# Side chains at a nanobody interface

The target was an organic solvent tolerance-like N-terminal domain-containing protein from unclassified Rhodobacterales.

Target sequence, possibly a single domain: MNLGTRKVRAYGDADRFVVADNGGIYTRLRVAVSGNSVYIATATVLFRNGDAVTYQIDALIEQGTVSGAVDLPGGGRAIVHVDMLYRRRRNGKGVAVVTLQGLTA

Starting nanobody, numbered sequentially and not by an antibody scheme: EVQLVESGGGLVQAGGSLRLSCVASGIILRDRAIAWYRQPPGNERDWVATILYGGTMYADSVKGRFTVSRDNAKNTLYLQMNSLEPEDTATYYCWDRWNDIWGQGTLVTVSS

A model of the two together, with the target as the first chain:
């Protein structure tokens, strides 16, 4: 499930991926990257019940690939938003496109 | 109304240290992506660092010398600058990425 797409234009950026109210229950998250590669420092997930979890990703995700999936706690959770701290590669290719994906059971 | 106010700038000798503050009102800093930028005289604003929750990132030019931290009780973001060089001379700004709100800036001058 596509939970949102953001363009990363700046070197050193942060974006909020707001998940629609009628979104599903997700057990895992991953990130698809295109255009340019992106280093992801952290992803912070706010759940519907008010809990938040910060995942230390610390990984370069190459353009044209998807990240490994991270498991969400509790066997499936409703998500309010995901905040990501990242930067695109400085290599003349410009904008990276980041798509957040939610996986169901 | 969202406001960001920087302070702590001044004149410092090369090799010295300085701590800048960014005091926020109208938002809770813990929940925001806040960045430090700097503008050297006659140049464009250049990214320095970003903090979001417990995550931080730094520009390569300041990594290892500058540290961002946060005091939630005072709703204040800090930039600790160590081992300052003349090239660090600039007006330093804090920026709320998601509201696109800038502070007024604080001038740091590093002399040789």
């Amino acid at each position: 499930m596509n939970l949102g797409t953001r363009k990363v234009r700046a070197y050193g950026d942060a974006d909020r991926f707001v998940v629609a109210d009628n979104g599903g229950i997700y057990t895992r998250l991953r990130v698809a990257v295109s255009g340019n590669s992106v280093y992801i420092a952290t992803a912070t997930v706010l759940f519907r019940n008010g809990d938040a979890v910060t995942y230390q990703i610390d990984a370069l995700i190459e353009q044209g690939t998807v990240s490994g999936a991270v498991d969400l706690p509790g066997g499936g959770r409703a998500i309010v938003h995901v905040d990501m701290l990242y930067r695109r590669r400085r290599n003349g290719k410009g904008v990276a496109v980041v798509t957040l994906q939610g996986l169901t059971a | 109304e969202v406001q960001l106010v920087e302070s702590g700038g001044g004149l410092v000798q090369a090799g010295g240290s300085l701590r800048l503050s960014c005091v926020a009102s109208g938002i809770i800093l813990r929940d925001r992506a806040i960045a430090w930028y700097r503008q050297p005289p006659g140049n464009e604003r250049d990214w320095v660092a970003t903090i979001l929750y417990g995550g931080t990132m730094y520009a390569d030019s300041v990594k290892g010398r500058f540290t961002v931290s946060r005091d939630n009780a005072k709703n204040t973001l800090y930039l600790q600058m160590n081992s300052l060089e003349p090239e660090d001379t600039a007006t330093y700004y804090c920026w709320d990425r998601w509201n696109d709100i800038w502070g007024q800036g604080t001038l740091v001058t590093v002399s040789s």

All structures and effects on binding were computed, and none was measured by experiment.

## CDR3 and the neighbouring loops

The first variant carried W98H in the binder's CDR3, where tryptophan lay against target D15, R16 and D83 and hydrogen-bonded to the A14 backbone. Next to the baseline (the best design so far, initially the starting nanobody), it was predicted to bind about equally well and was not kept. H98 held no steady contact, but binder T50 gained a hydrogen bond to the target's G12 backbone, which may have compensated.

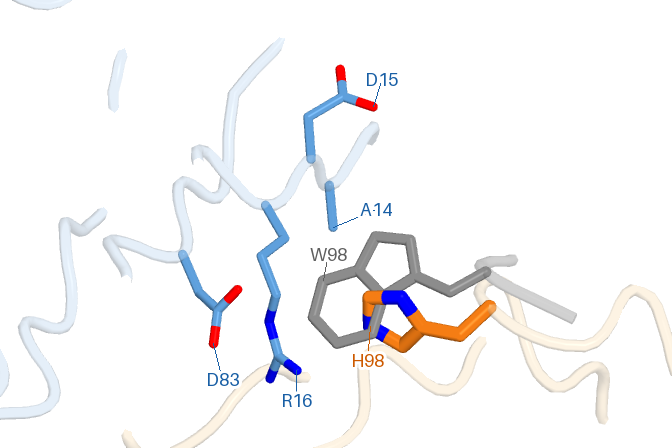
W98H beside target A14, D15, R16 and D83, with the old side chain gray, the new one orange and target residues blue. In every panel, a dashed line is a polar contact in that particular model; some don't hold up in repeat predictions, and the text doesn't count them.

L52M replaced a CDR2 leucine resting on target D83 and L85. The substitution left the binder's predicted hold about as it was, and leucine stayed. Methionine reached the same residues, although binder Y53 lost its contacts with target D83. A nonpolar chain of similar size was apparently an adequate stand-in.

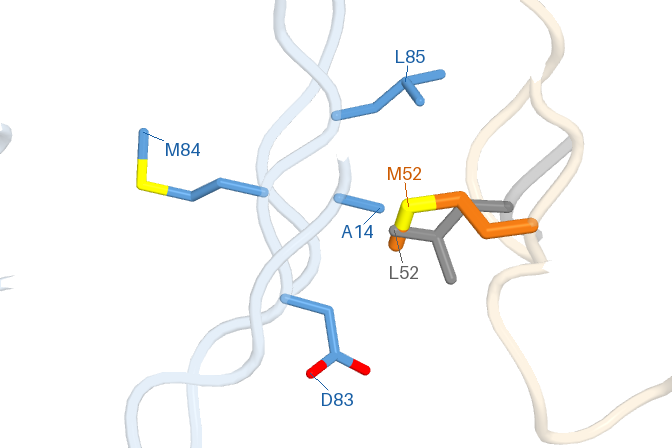
L52M beside target A14, D83, M84 and L85.

A33W and R97H came together. Binder A33 had only grazed target A14, while R97 formed salt bridges with target D13 and D15. Predicted binding deteriorated sharply versus the baseline. The binder could no longer be placed reliably on the target. Weakened charge pairing or added bulk could have been responsible.

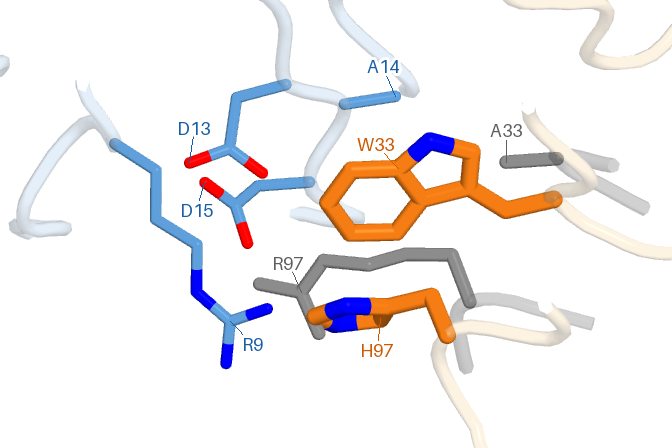
A33W and R97H beside target R9, D13, A14 and D15.

## CDR2 against the target's strands

G55N gave a side chain to a CDR2 glycine that brushed target T42 and L85. The modelled complex suggested tighter binding, and this variant became the baseline. Asparagine settled against target T42 and hydrogen-bonded to Q56, so its amide probably helped by reaching a polar partner that glycine could not.

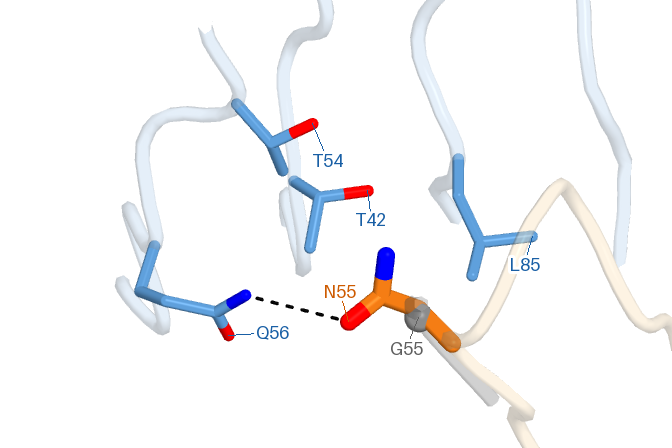
G55N beside target T42, T54, Q56 and L85.

M57L altered the CDR2 residue lying among target Y39, A41, L85, Y86 and R87. The binder showed a predicted gain in affinity, and the substitution was carried forward. Leucine touched the same residues, so the contacts did not explain the gain. Its less flexible, branched chain may have suited this largely nonpolar patch better.

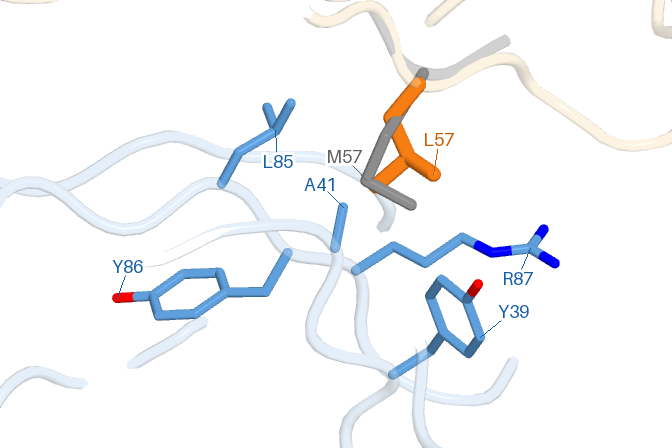
M57L beside target Y39, A41, L85, Y86 and R87.

## Charges and packing across the loops

R97Y replaced the CDR3 arginine that leaned on target D13 and made salt bridges with D13 and D15. Next to the baseline, this variant was predicted to bind far worse. No dependable binding arrangement emerged, plausibly because neutral tyrosine could not balance the aspartates' negative charge.

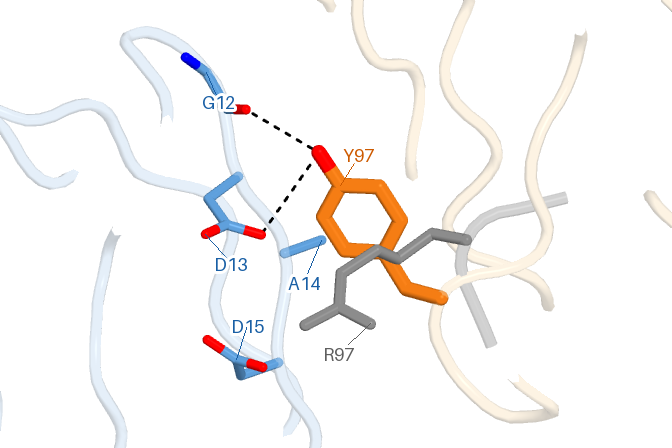
R97Y beside target G12, D13, A14 and D15.

R32S and G54E changed binder residues in CDR1 and CDR2, neither in steady contact with the target. The pair left the predicted hold tighter, and both entered the baseline. Neither new residue made a lasting contact. Elsewhere, binder L52 reached target M84, Y53 lost a hydrogen bond to target R16, and R97 stopped leaning on target D13.

These shifts offered no clear explanation. Binder R32 had been near target R16 in the starting design, so reduced repulsion between positive charges was a possibility, but neither substitution could be credited alone.

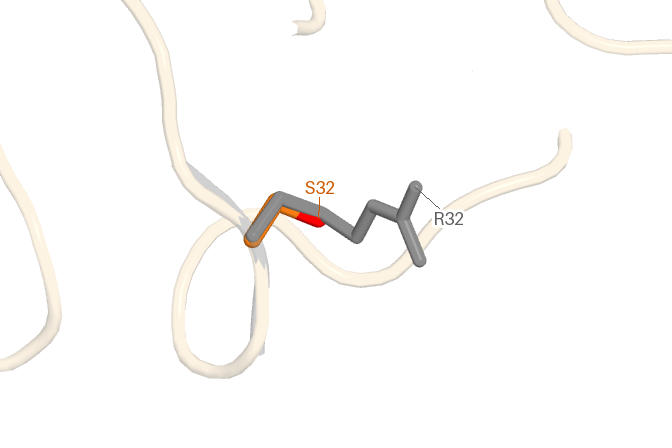
R32S, with no target residue near enough to be drawn.

T50K and L52W both fell in CDR2, where T50 touched target L85 and L52 covered target D83, M84 and L85. Computed binding deteriorated greatly versus the baseline. The model found no convincing placement for the binder. A charge beside target L85, a bulky ring, or both may have disrupted the fit.

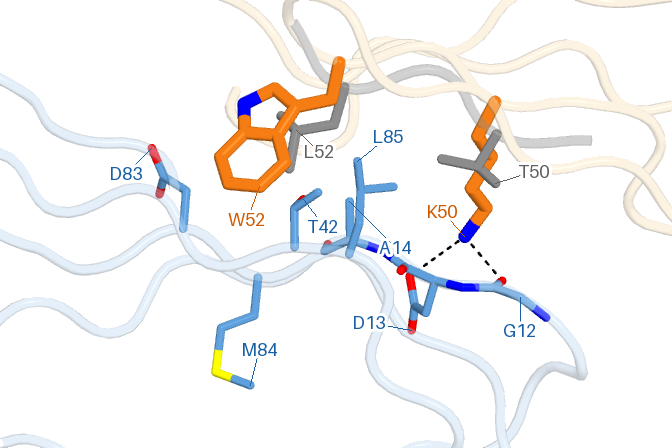
T50K and L52W among target residues including D83, M84 and L85.

W98T shrank the CDR3 side chain that spanned target A14, D15, R16 and D83. The modelled complex suggested much looser binding. Threonine kept no steady contact, probably being too short to reach the surface that the broad indole ring had covered.

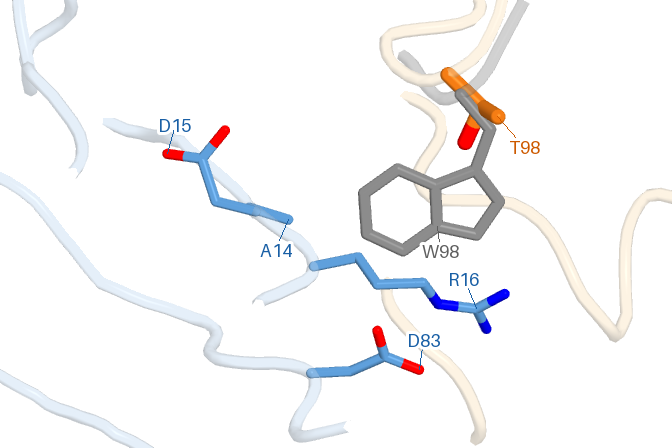
W98T beside target A14, D15, R16 and D83.

Y53E and L57K put charges into CDR2. Y53 had rested on target T44 and D83, hydrogen-bonding to the latter, and L57 had occupied the patch around target Y39 and L85. The binder showed a large predicted loss in affinity, and its position became uncertain. Glutamate might have repelled target D83, while lysine might have fared badly among nonpolar groups and near target R87.

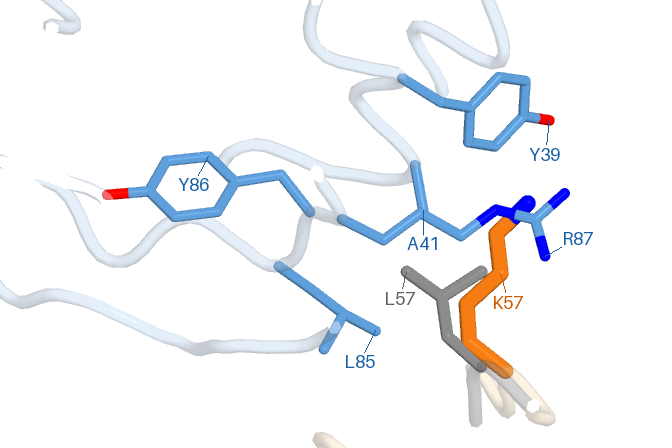
L57K, laid onto the earlier design's pose, beside target Y39, A41, L85, Y86 and R87.

T56S and L57Y changed a binder threonine that skimmed target L85 and the leucine on that same patch. Next to the baseline, the variant was expected to bind far worse. Tyrosine hydrogen-bonded to target R87 but lost L85 and Y86, and binder W47 and Y58 lost interactions with R87. Gains elsewhere, including a hydrogen bond from binder Y37 to the target's G12 backbone, apparently could not offset the disturbed packing. The effects of the two substitutions were not separated.

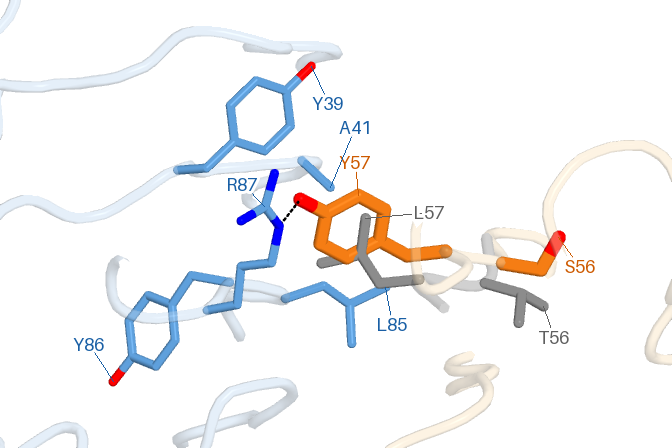
T56S and L57Y beside target Y39, A41, L85, Y86 and R87.

W98H was tried again on the current baseline, where tryptophan covered target A14, D15, R16 and D83. It left the predicted hold far looser. Histidine again made no stable contact, and this time binder T50 gained no hydrogen bond, which might account for the difference. The cost of a substitution evidently depended on the surrounding sequence.

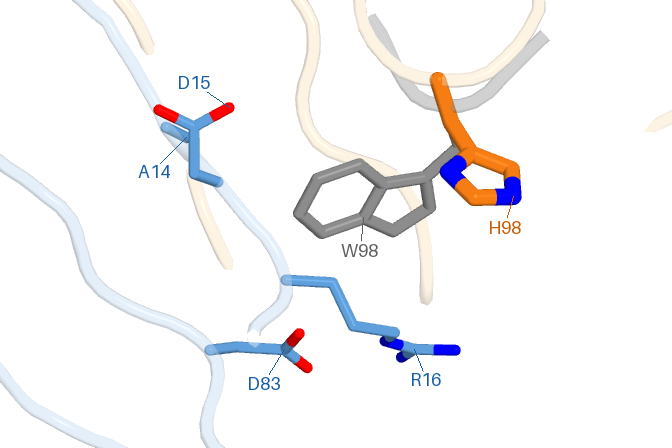
W98H beside target A14, D15, R16 and D83.

## Around target R87 and the aspartates

Y58A removed the ring from a binder residue whose backbone hydrogen-bonded to target R87. Predicted binding held roughly steady, and the baseline was retained. Alanine only brushed R87, but binder A59 and D60 picked up contacts with target Y11, perhaps making up for the lost bond.

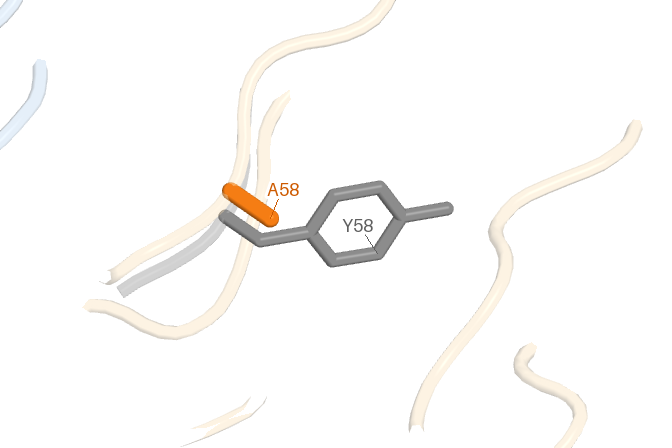
Y58A, with no target residue close enough to appear.

L52Y replaced the binder leucine lying over target D83, M84 and L85. The modelled complex suggested much weaker binding. Tyrosine touched and hydrogen-bonded to D83 but gave up M84 and L85, while binder Y53 lost its grip on D83. The new ring seemed to take its neighbour's partner at the expense of nonpolar packing.

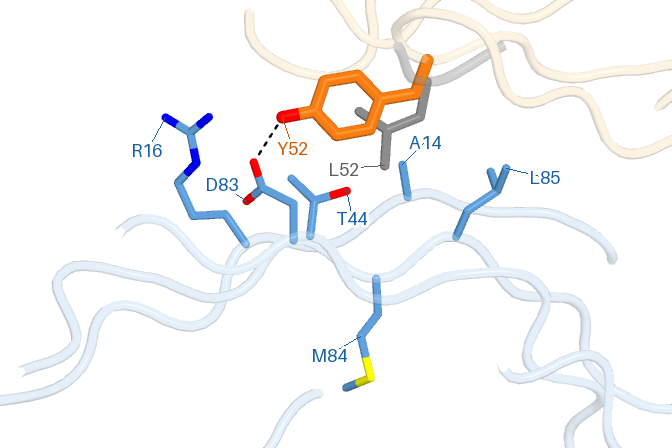
L52Y beside target A14, R16, T44, D83, M84 and L85.

L52R put a positive charge in place of the same leucine. The binder showed a large computed loss in affinity relative to the baseline. Arginine formed a salt bridge with target D83 but sat near the positive R16 and abandoned M84 and L85. Binder N55, L57 and W98 also lost contacts. Repulsion and poorer packing probably outweighed the new ion pair.

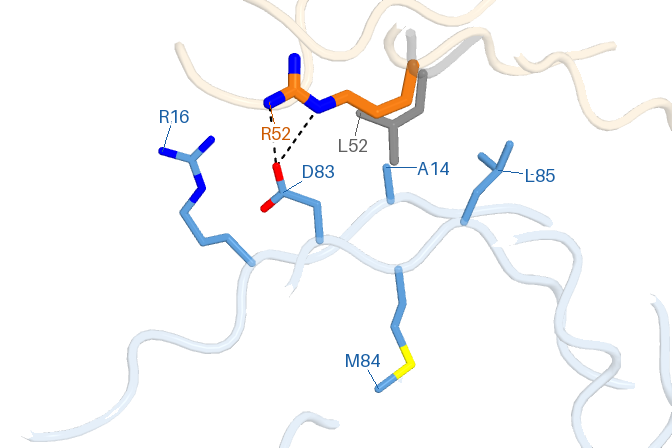
L52R beside target A14, R16, D83, M84 and L85.

R97K exchanged the binder arginine that paired with target D13 and D15 and hydrogen-bonded to the A14 backbone. Next to the baseline, the variant was predicted to bind about equally well, and arginine stayed. Lysine preserved all these interactions, suggesting that a positive charge on a long chain was what mattered.

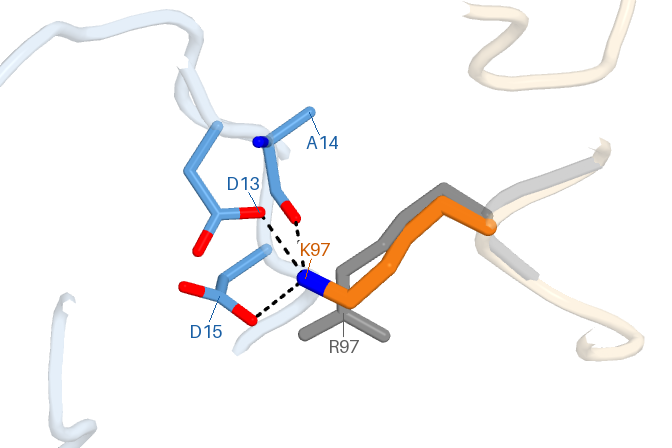
R97K beside target D13, A14 and D15.

L57F placed a ring where the binder's leucine met target Y39, A41, L85, Y86 and R87. It left the predicted hold looser. Phenylalanine kept those partners, but hydrogen bonds from binder N55 to target Q56 and from binder Y58 to target R87 disappeared as other contacts formed. Accommodating the ring may have shifted the loop unfavourably.

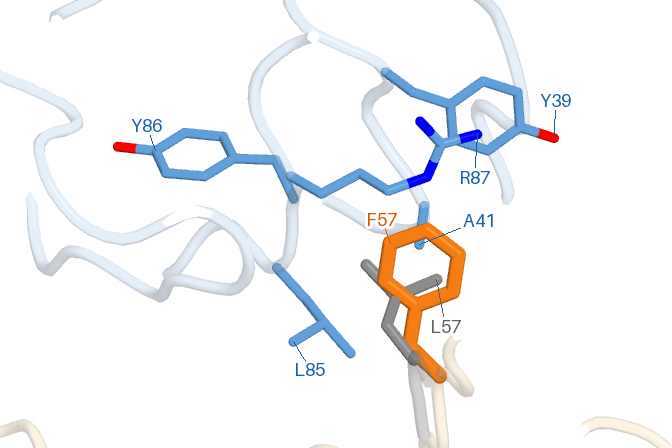
L57F beside target Y39, A41, L85, Y86 and R87.

L57W brought a larger ring to the same leucine's patch. Modelled binding deteriorated severely versus the baseline. Tryptophan missed target Y86, binder L52 came away from target M84 and L85, and binder W47 lost target R87. The extra bulk likely pushed neighbouring side chains off the target.

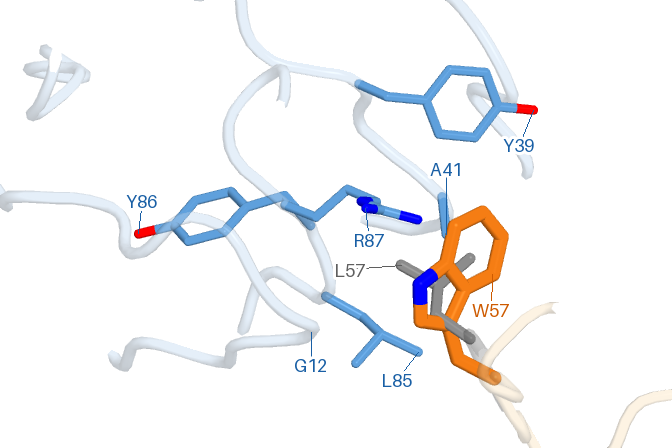
L57W beside target G12, Y39, A41, L85, Y86 and R87.

## The interface as a whole

The best design combined R32S, G54E, G55N and M57L. Its interface was modelled with confidence, and it was predicted to bind far better than the starting nanobody.

Final sequence: EVQLVESGGGLVQAGGSLRLSCVASGIILRDSAIAWYRQPPGNERDWVATILYENTLYADSVKGRFTVSRDNAKNTLYLQMNSLEPEDTATYYCWDRWNDIWGQGTLVTVSS

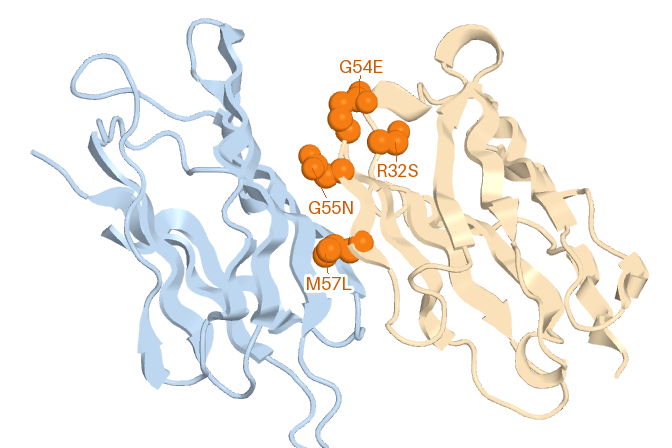
The final complex, with the target pale blue, the binder pale orange and side chains that differ from the start as orange spheres.

In CDR2, the predictions favoured medium-sized nonpolar side chains around target L85: leucine or methionine at binder position 52 and leucine at 57. Asparagine at 55 reached target Q56, and Y53 engaged target D83. In CDR3, they favoured arginine or lysine at 97, facing target D13 and D15, and tryptophan at 98. Serine at 32 and glutamate at 54 were favoured as a pair, without steady contacts of their own. Framework residues W47, D46 and D60 also met the target, the aspartates pairing with its R90 and R87, but were never varied.

The predictions argued against aromatic rings at 52 or 57, arginine at 52, loss of the positive charge at 97 and, in the improved design, a smaller side chain at 98. They did not reward a new hydrogen bond or salt bridge that came at the cost of the packing around target L85.